User: What is the target, and where does the antibody sit on it?

Advisor: It is a helix-turn-helix transcriptional regulator from Rothia, possibly just one domain. The site is mostly helical, mixing charged and hydrophobic side chains.

User: Here are the sequences.

Target: MPRKGTGKANRFSELLNEEIKVLMTRQSQTLVSMEEQTGISRNRLSKSVYNSESPLNTNELDQLCKALGAKPSEVVRRAERALQYESFALAAYRSDEPKGADEIFE

Starting Fv: VH: QVQLVQSGAEVRKPGASVKVSCKASGDTLLYFTVSWVRQAPGQGLEWMGSIRPAFGDTAYAQKFQGRVTITADESTSTAYMELSSLRSEDTAIYYCARSLSPYTPLLSWGKGTLVTVSS VL: DIQMTQSPSTLSASIGDRVTITCRASEGIYESLAWYQQKPGKAPKLLIYKASNLASGAPSRFSGSGSGTDFTLTISSLQPDDFATYYCQQSYNILRTFGGGTKLEIK

Modelled complex:
């Protein structure tokens, strides 16, 4: 049975990456500064945190959280909440969306 | 049906503040990221900032840092944008828009609120 | 901040023409780019997301392409309803930025 996590990040992992990216942006951390603090290469950070080409592993999450002054448990909890809320937001949006795609552009 | 409904047009003098509201029917606002975008007459779109009401965290464009405050009232499903120390160049239409996350497209927009700053 | 440079600022074209509008990011944004269409007096509407995906309800004559720093919006055969202003927007980080816009005028 193929493993879903061997390639692109699943949606939970994308949201976990996104919460790390939120912290980096809010603290004005650069890819260079995060590489210096964590030892995670700029290329790896770009592919995981920013583009979600792959999930962060637990070692990386630990190092990023230490550098950002965040608890891994809090980042995971926020990712879980984000996943749930995104599900509700999508359902609400689809319920609100005008019927017929042509009405939006015609 | 849930729609983004914005408060009516405002006129203010330079130096004053203005607070614009954006309401989603029901309790659905807390699930979205809400952005505020302005457009001065004849000009382009300018992203001002956003809030995730479910988390209470905000982000502001550097240009508006210190002058803009974005809030949300979970109980009324209403987001607010307050802009202080108004100048004539703040005359613009102010839109609210919602997205599923801070990194995804602005899917639904309000109709806009005209704010006029004149002496 | 990531600057988005959009060109041309104004474009005049005839019905039936193939139209191309460009957007350039000041740093790599992968495919985190959307295109919006705005008609006079109305709020913008999503047209393209994730650089190349057509939004629900957008006409098939619209297409988007690009990744990294260089992006294009193409209208394969211009229709009268396409008279509007087009904006690109990056959402690569939480500090979104729009391009300056391209006003498409019909000759």
């Amino acid at each position: 049975m193929p493993r879903k996590g061997t390639g692109k990040a699943n949606r939970f992992s994308e949201l976990l990456n996104e919460e790390i990216k939120v912290l980096m942006t809010r603290q004005s951390q650069t890819l260079v500064s995060m590489e210096e603090q964590t030892g995670i290469s700029r290329n790896r950070l770009s592919k995981s945190v920013y583009n979600s080409e792959s999930p962060l592993n637990t070692n990386e999450l630990d190092q990023l959280c230490k550098a950002l002054g965040a608890k891994p448990s809090e980042v995971v909890r926020r990712a879980e909440r984000a996943l749930q809320y995104e599900s509700f937001a999508l359902a609400a949006y689809r319920s609100d969306e005008p019927k017929g795609a042509d009405e939006i552009f015609e | 049906q849930v729609q983004l409904v914005q408060s009516g047009a405002e006129v203010r003098k330079p130096g004053a503040s203005v607070k614009v509201s954006c309401k989603a029917s029901g309790d659905t606002l807390l699930y979205f990221t809400v952005s505020w975008v302005r457009q001065a007459p004849g000009q382009g779109l300018e992203w001002m900032g956003s809030i995730r009401p479910a988390f209470g965290d905000t982000a502001y464009a550097q240009k508006f840092q210190g002058r803009v405050t974005i809030t949300a009232d979970e109980s009324t499903s209403t987001a607010y944008m307050e802009l202080s120390s108004l100048r004539s160049e703040d005359t613009a239409i102010y839109y609210c828009a919602r997205s599923l996350s801070p990194y995804t497209p602005l899917l639904s927009w309000g109709k806009g609120t005209l704010v006029t700053v004149s002496s | 901040d990531i600057q988005m440079t959009q060109s041309p600022s104004t474009l005049s074209a005839s019905i039936g023409d193939r139209v191309t509008i460009t957007c350039r990011a000041s740093e790599g944004i992968y495919e985190s780019l959307a295109w919006y269409q705005q008609k006079p007096g109305k709020a913008p509407k999503l047209l393209i997301y994730k650089a190349s995906n057509l939004a629900s309800g957008a006409p098939s004559r619209f297409s988007g392409s690009g990744s990294g720093t260089d992006f294009t919006l193409t209208i394969s055969s211009l229709q009268p309803d396409d008279f509007a202003t087009y904006y690109c927007q990056q959402s690569y980080n939480i500090l979104r930025t729009f391009g300056g816009g391209t006003k498409l005028e019909i000759k």

How are substitutions judged?

Advisor: Every effect comes from comparing modelled complexes, so structures and outcomes are computed, not measured. Each round is compared with the working design, the best so far. Numbering is sequential along each chain, and residues without VH or VL are the target's.

User: What happens with VH phenylalanine 55 to tyrosine, threonine 58 to isoleucine, arginine 98 to proline and serine 108 to glycine?

Advisor: VH Phe55 rests on Arg78, Arg81 and Ala82, VH Thr58's backbone hydrogen-bonds to Arg26, VH Arg98 pairs with Asp96, and VH Ser108 grazes Tyr93. Predicted affinity is lower. VH Tyr55 gains backbone hydrogen bonds, but losing the Arg26 bond and Asp96 salt bridge probably outweighs them.

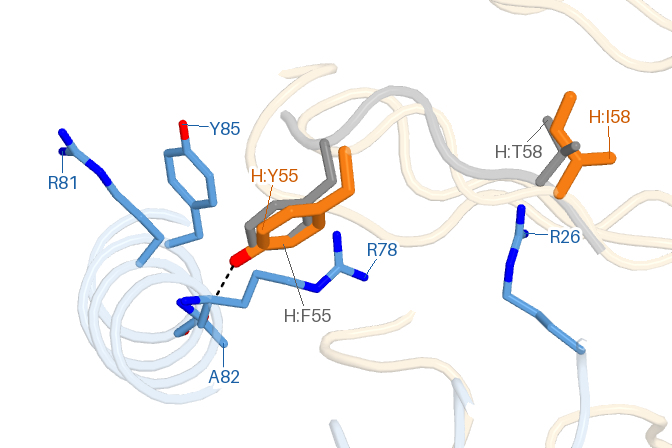
VH phenylalanine 55 to tyrosine and threonine 58 to isoleucine near Arg26, Arg78 and Arg81, with old side chains gray, new ones orange and target residues blue. Here and below, any dashes link polar atoms that lie close in one sampled model; a bond that most other predictions lack is treated as absent in the text.

User: And VH threonine 28 to leucine with VL isoleucine 94 to asparagine?

Advisor: VH Thr28, in CDR-H1, touches Ala92, and VL Ile94, in CDR-L3, covers Val22 and Thr25. The pair underperforms in silico. VL Asn94 hydrogen-bonds to Thr25 but leaves Val22, and the Arg26 and Asp96 links disappear, possibly costing more than the new bond returns.

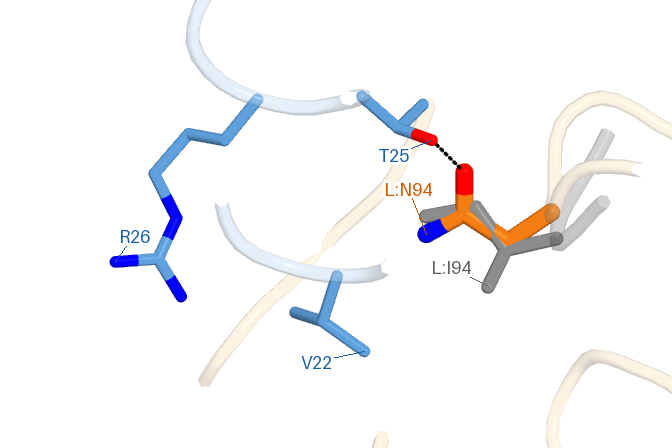
VL isoleucine 94 to asparagine beside Val22, Thr25 and Arg26.

User: What about VH arginine 52 to lysine, phenylalanine 55 to glycine, aspartate 57 to lysine and leucine 100 to isoleucine?

Advisor: In CDR-H2, VH Arg52 pairs with Glu19, while VH Phe55 and VH Asp57 engage Arg78. VH Leu100 lies against Ala89 and Leu90. The set is predicted to be severely damaging. No reliable binding arrangement emerges. Removing the ring and placing a positive charge near Arg78 are plausible causes.

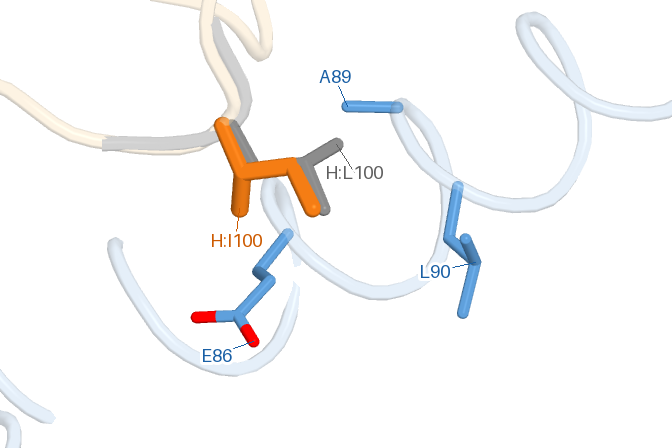
VH leucine 100 to isoleucine, overlaid on the earlier pose near Glu86, Ala89 and Leu90.

User: How about VH threonine 28 to arginine, phenylalanine 32 to methionine, phenylalanine 55 to aspartate and tyrosine 103 to phenylalanine?

Advisor: VH Thr28 touches Ala92, VH Phe32 spans Ala89, Ala92 and Tyr93, and VH Phe55 covers Arg78. VH Tyr103 contacts Glu18, Lys21 and Val22, with hydrogen bonds to their helix's backbone. Predicted affinity is far lower. The antibody shifts, and although VH Asp55 pairs with Arg78, thinner packing along Ala89 to Tyr93 likely hurts.

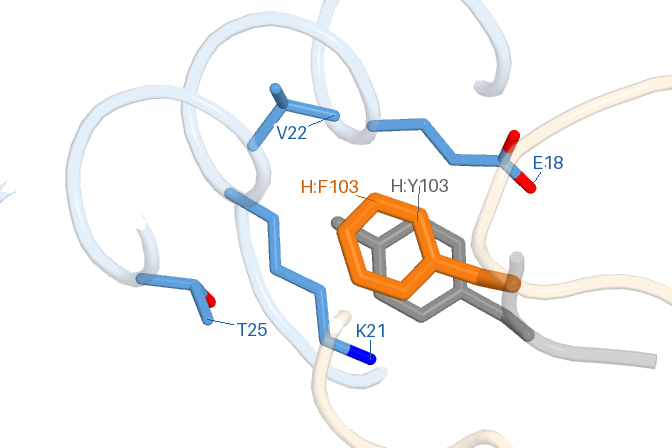
VH tyrosine 103 to phenylalanine beside Glu18, Lys21 and Val22.

User: What of VH phenylalanine 55 to tryptophan with VL tyrosine 30 to phenylalanine?

Advisor: VH Phe55 sits on Arg78, Arg81 and Ala82. VL Tyr30, in CDR-L1, hydrogen-bonds to Ser46 and touches Asn51. The pair is expected to reduce affinity sharply. The model cannot place the antibody with confidence; perhaps tryptophan is too bulky there.

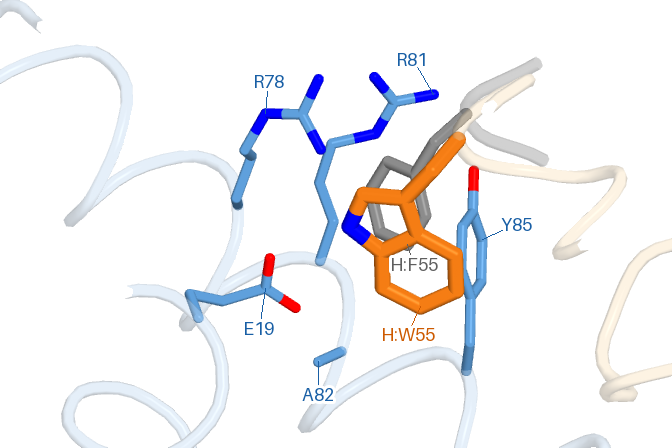
VH phenylalanine 55 to tryptophan near Arg78, Arg81 and Ala82.

User: And VH serine 101 to tyrosine with VL tyrosine 30 to lysine?

Advisor: VH Ser101, in CDR-H3, only brushes Glu18, and VL Tyr30 meets Ser46 and Asn51. This is predicted to diminish binding greatly. The pose is again uncertain, so crowding near Glu18 and loss of the VL ring are only guesses.

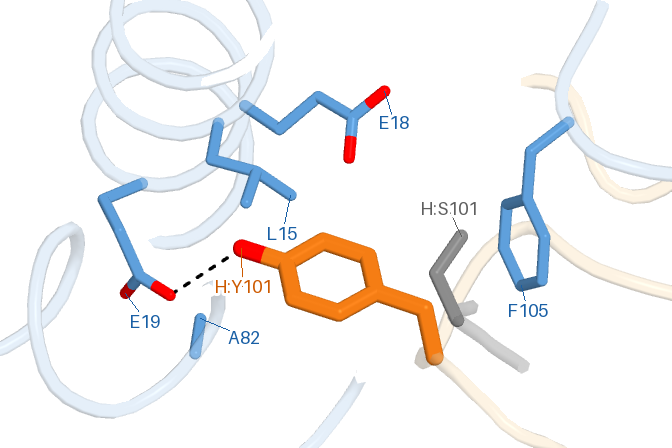
VH serine 101 to tyrosine near Leu15, Glu18 and Glu19.

User: What does VH tyrosine 103 to leucine with VL tyrosine 30 to phenylalanine do?

Advisor: Both tyrosines make hydrogen bonds, the first to the Glu18 and Val22 backbone, the second to Ser46. Predicted affinity is higher, and this becomes the working design. VH Leu103 nestles against Glu18 and Lys21, VL Phe30 against Ser46 and Asn51, and VH Ser101 now hydrogen-bonds to Glu18. Neither hydroxyl seems necessary, which also points to tryptophan as the earlier problem.

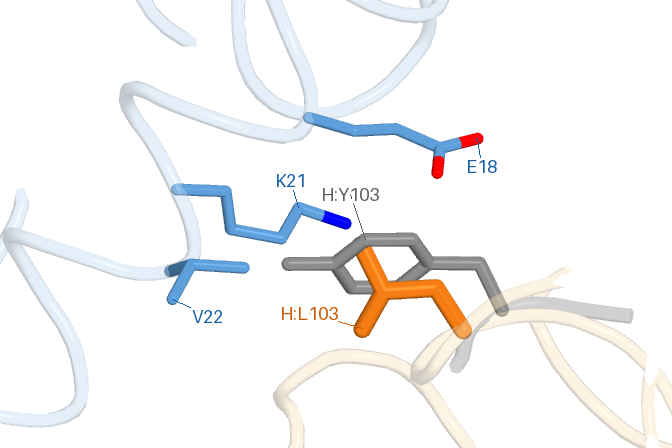
VH tyrosine 103 to leucine beside Glu18, Lys21 and Val22.

User: And VH tyrosine 31 to proline with VL tyrosine 92 to valine?

Advisor: VH Tyr31 lies across Tyr85, Phe88 and Ala89. VL Tyr92 touches Tyr50 and bonds to Lys21 through its backbone. The variant underperforms in silico. Proline keeps its neighbours, but valine, probably too short, misses Tyr50, and the pose shifts, losing Ala92 and the Asp96 salt bridge.

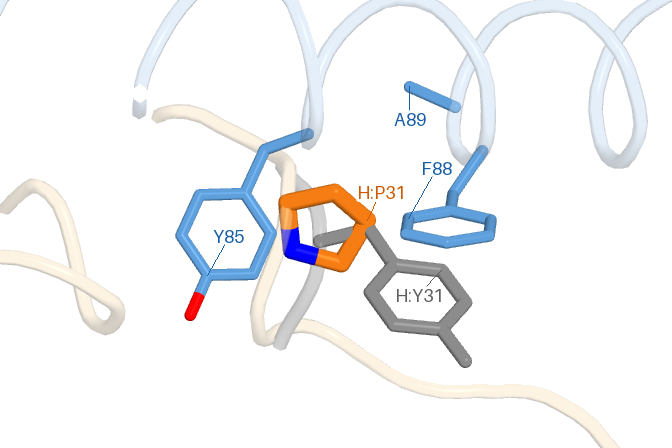
VH tyrosine 31 to proline against Tyr85, Phe88 and Ala89.

User: What about VH tyrosine 31 to arginine, arginine 52 to threonine and phenylalanine 55 to isoleucine, plus VL serine 56 to isoleucine?

Advisor: The VH residues engage Tyr85, Glu19 and Arg78 respectively, while VL Ser56 skims Ile104. The combination is predicted to be very damaging. No dependable pose remains, plausibly because two rings and a salt bridge go at once.

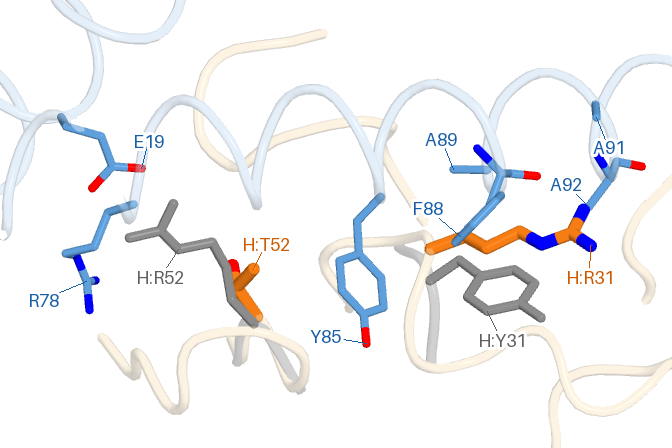
VH tyrosine 31 to arginine and arginine 52 to threonine, overlaid on the earlier pose near Glu19, Arg78 and Tyr85.

User: How about VH serine 101 to threonine and leucine 103 to phenylalanine, with VL glutamate 31 to aspartate and tyrosine 92 to leucine?

Advisor: VH Ser101 bonds to Glu18, VH Leu103 touches Glu18 and Lys21, VL Glu31 has no lasting contact, and VL Tyr92 meets Lys21 and Tyr50. These are predicted to boost binding, and all carry forward. VH Thr101 keeps the bond and adds packing, VH Phe103 reaches Val22, and VL Leu92 retains both partners. Fuller coverage of that helix may explain the gain.

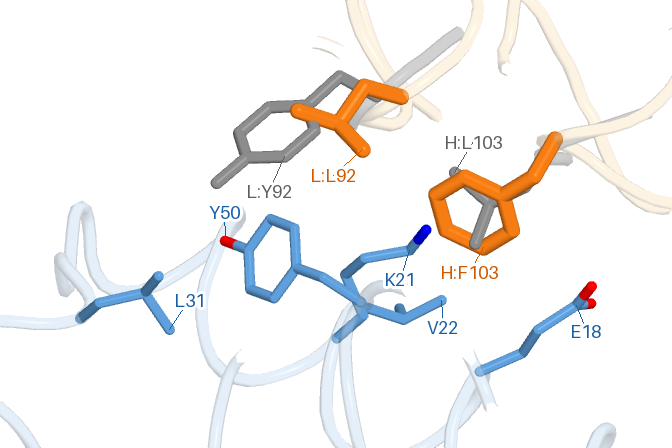
VH leucine 103 to phenylalanine and VL tyrosine 92 to leucine near Glu18, Lys21, Val22 and Tyr50.

User: And VH phenylalanine 32 to tyrosine, arginine 52 to phenylalanine and phenylalanine 103 to tyrosine, with VL leucine 92 to isoleucine?

Advisor: In that order, they contact Ala89 and its neighbours, Glu19, the patch around Val22, and Lys21 with Tyr50. Predicted affinity is much lower. No trustworthy pose is found, as whenever VH Arg52 has been replaced, so losing its salt bridge is a suspect.

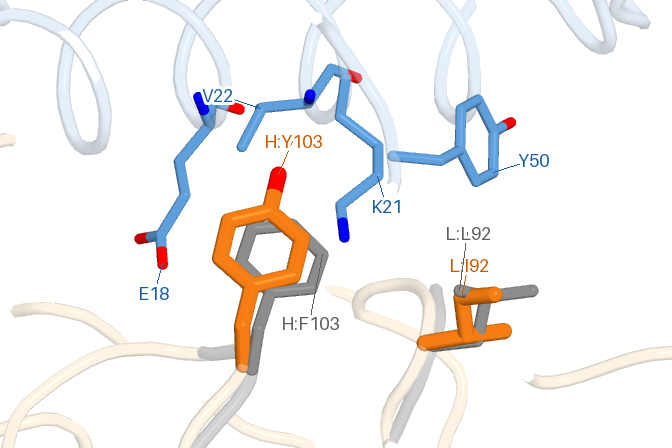
VH phenylalanine 103 to tyrosine and VL leucine 92 to isoleucine, overlaid on the earlier pose near Lys21, Val22 and Tyr50.

User: What of VH leucine 30 to phenylalanine, phenylalanine 32 to tyrosine and leucine 107 to phenylalanine, with VL alanine 55 to glutamine?

Advisor: VH Leu30 grazes Tyr85, VH Phe32 and VH Leu107 share Tyr93, and VL Ala55 makes no stable contact. The set is expected to reduce affinity. VH Phe30 settles on Tyr85 and VH Tyr32 bonds to the Ala89 backbone, but lost contacts with Ala92, Tyr93 and Asp96 probably matter more.

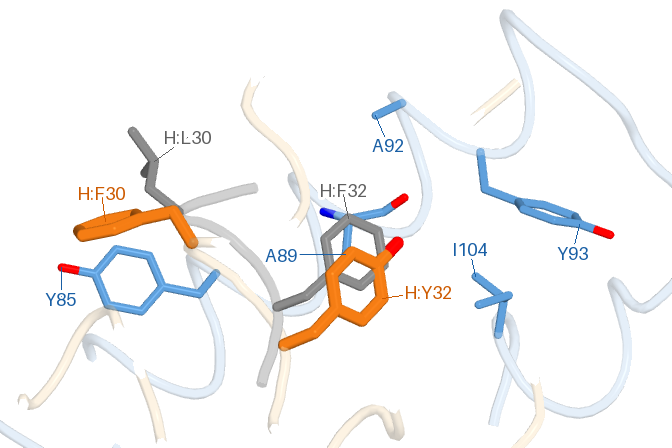
VH phenylalanine 32 to tyrosine and leucine 30 to phenylalanine near Tyr85, Ala89 and Tyr93.

User: And VH tyrosine 31 to proline, phenylalanine 32 to tyrosine and alanine 54 to glycine, with VL asparagine 93 to isoleucine?

Advisor: The two rings cover the stretch from Tyr85 to Tyr93. VH Ala54 touches Tyr85 and bonds to Arg81 through its backbone, and VL Asn93 brushes Thr25. This underperforms in silico. VL Ile93 gains packing on Thr25 and Tyr50, but the antibody shifts and loses Ala92 and Asp96, perhaps through the CDR-H1 substitutions.

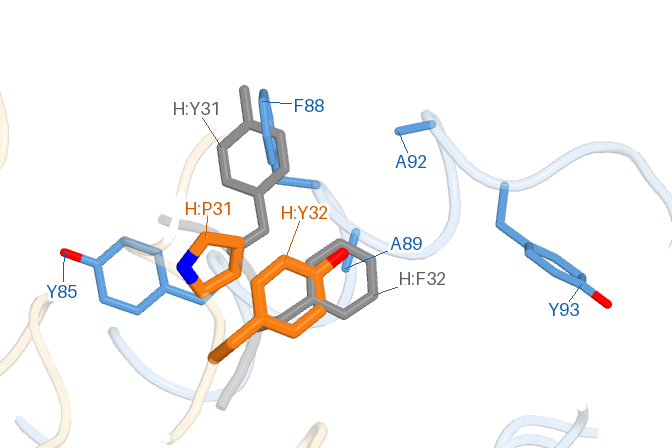
VH tyrosine 31 to proline and phenylalanine 32 to tyrosine near Tyr85, Phe88 and Ala89.

User: What about VH phenylalanine 32 to isoleucine, leucine 100 to tyrosine and serine 108 to tyrosine, with VL phenylalanine 30 to asparagine?

Advisor: VH Phe32 and VH Leu100 share Ala89, VH Ser108 skims Tyr93 and Glu97, and VL Phe30 lies on Tyr50 and Asn51. Predicted affinity is drastically lower. The pose moves, VH Ile32 loses contact, VH Tyr100 meets Phe105 instead, and VL Asn30 hardly reaches its partners. Hydrophobic packing seems to erode on both chains.

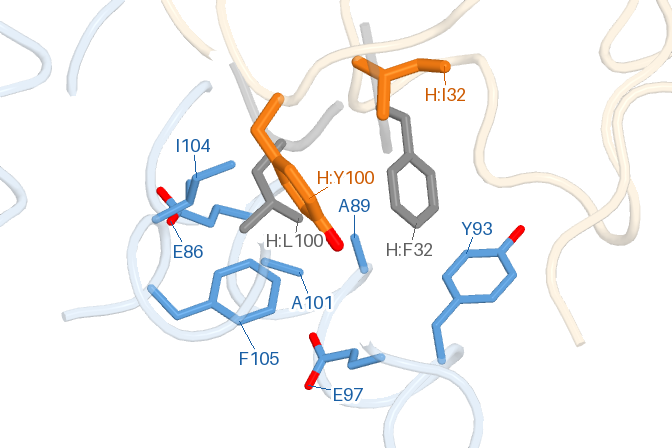
VH leucine 100 to tyrosine and phenylalanine 32 to isoleucine near Ala89, Tyr93 and Phe105.

User: And VH alanine 54 to glycine, with VL serine 32 to lysine, asparagine 93 to isoleucine and leucine 95 to proline?

Advisor: VH Ala54 meets Arg81 and Tyr85, VL Ser32 has no regular partner, VL Asn93 brushes Thr25, and VL Leu95 rests on it. The set is predicted to be advantageous and is kept. VH Gly54 retains the Arg81 bond and may make room for VH Phe55, which now reaches Tyr85. VL Lys32 hydrogen-bonds to Asn51 and VL Ile93 contacts Tyr50, apparently offsetting VL Pro95's loss of Thr25. No single substitution can take the credit.

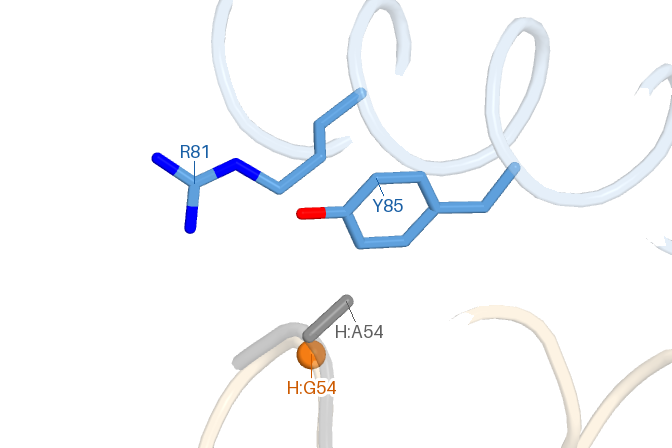
VH alanine 54 to glycine beside Arg81 and Tyr85.

User: Which design is best overall?

Advisor: That last one, which far outperforms the start in silico: VH: QVQLVQSGAEVRKPGASVKVSCKASGDTLLYFTVSWVRQAPGQGLEWMGSIRPGFGDTAYAQKFQGRVTITADESTSTAYMELSSLRSEDTAIYYCARSLTPFTPLLSWGKGTLVTVSS VL: DIQMTQSPSTLSASIGDRVTITCRASEGIFDKLAWYQQKPGKAPKLLIYKASNLASGAPSRFSGSGSGTDFTLTISSLQPDDFATYYCQQSLIIPRTFGGGTKLEIK

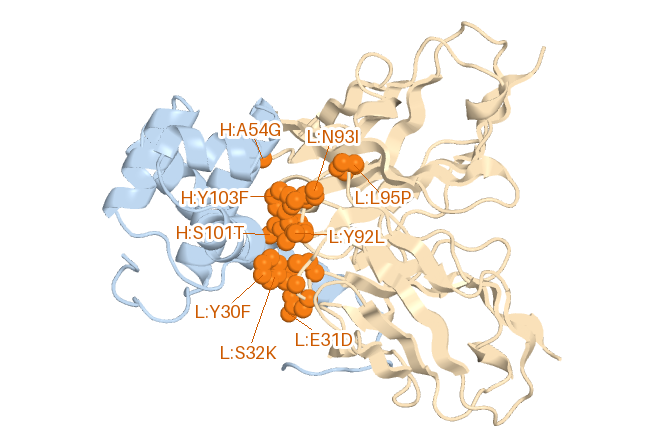
The whole final complex, target pale blue and binder pale orange, with side chains that differ from the start as orange spheres.

User: So what does this target want?

Advisor: The predictions favor hydrophobic coverage of its helices, with a few polar anchors. Along Arg78 to Tyr93, that means tyrosine at VH 31, phenylalanine at VH 32 and 55, leucine at VH 100 and 107, and glycine at VH 54. Around Glu18 to Val22, they favor arginine at VH 52 for Glu19, a small hydrogen-bond donor such as threonine at VH 101, and phenylalanine at VH 103. Near Tyr50 and Asn51, they favor phenylalanine at VL 30, lysine at VL 32, and long aliphatic side chains at VL 92 and 93, with VL Ile94 on Thr25.

They argue against replacing VH Tyr31, VH Phe32, VH Arg52, VH Phe55 or VH Leu100, and against trading packing for an isolated polar bond. The Asp96 salt bridge often vanishes in lower-ranked variants, but the final model lacks it too, so it seems optional. Since substitutions always come in groups, each preference remains an inference.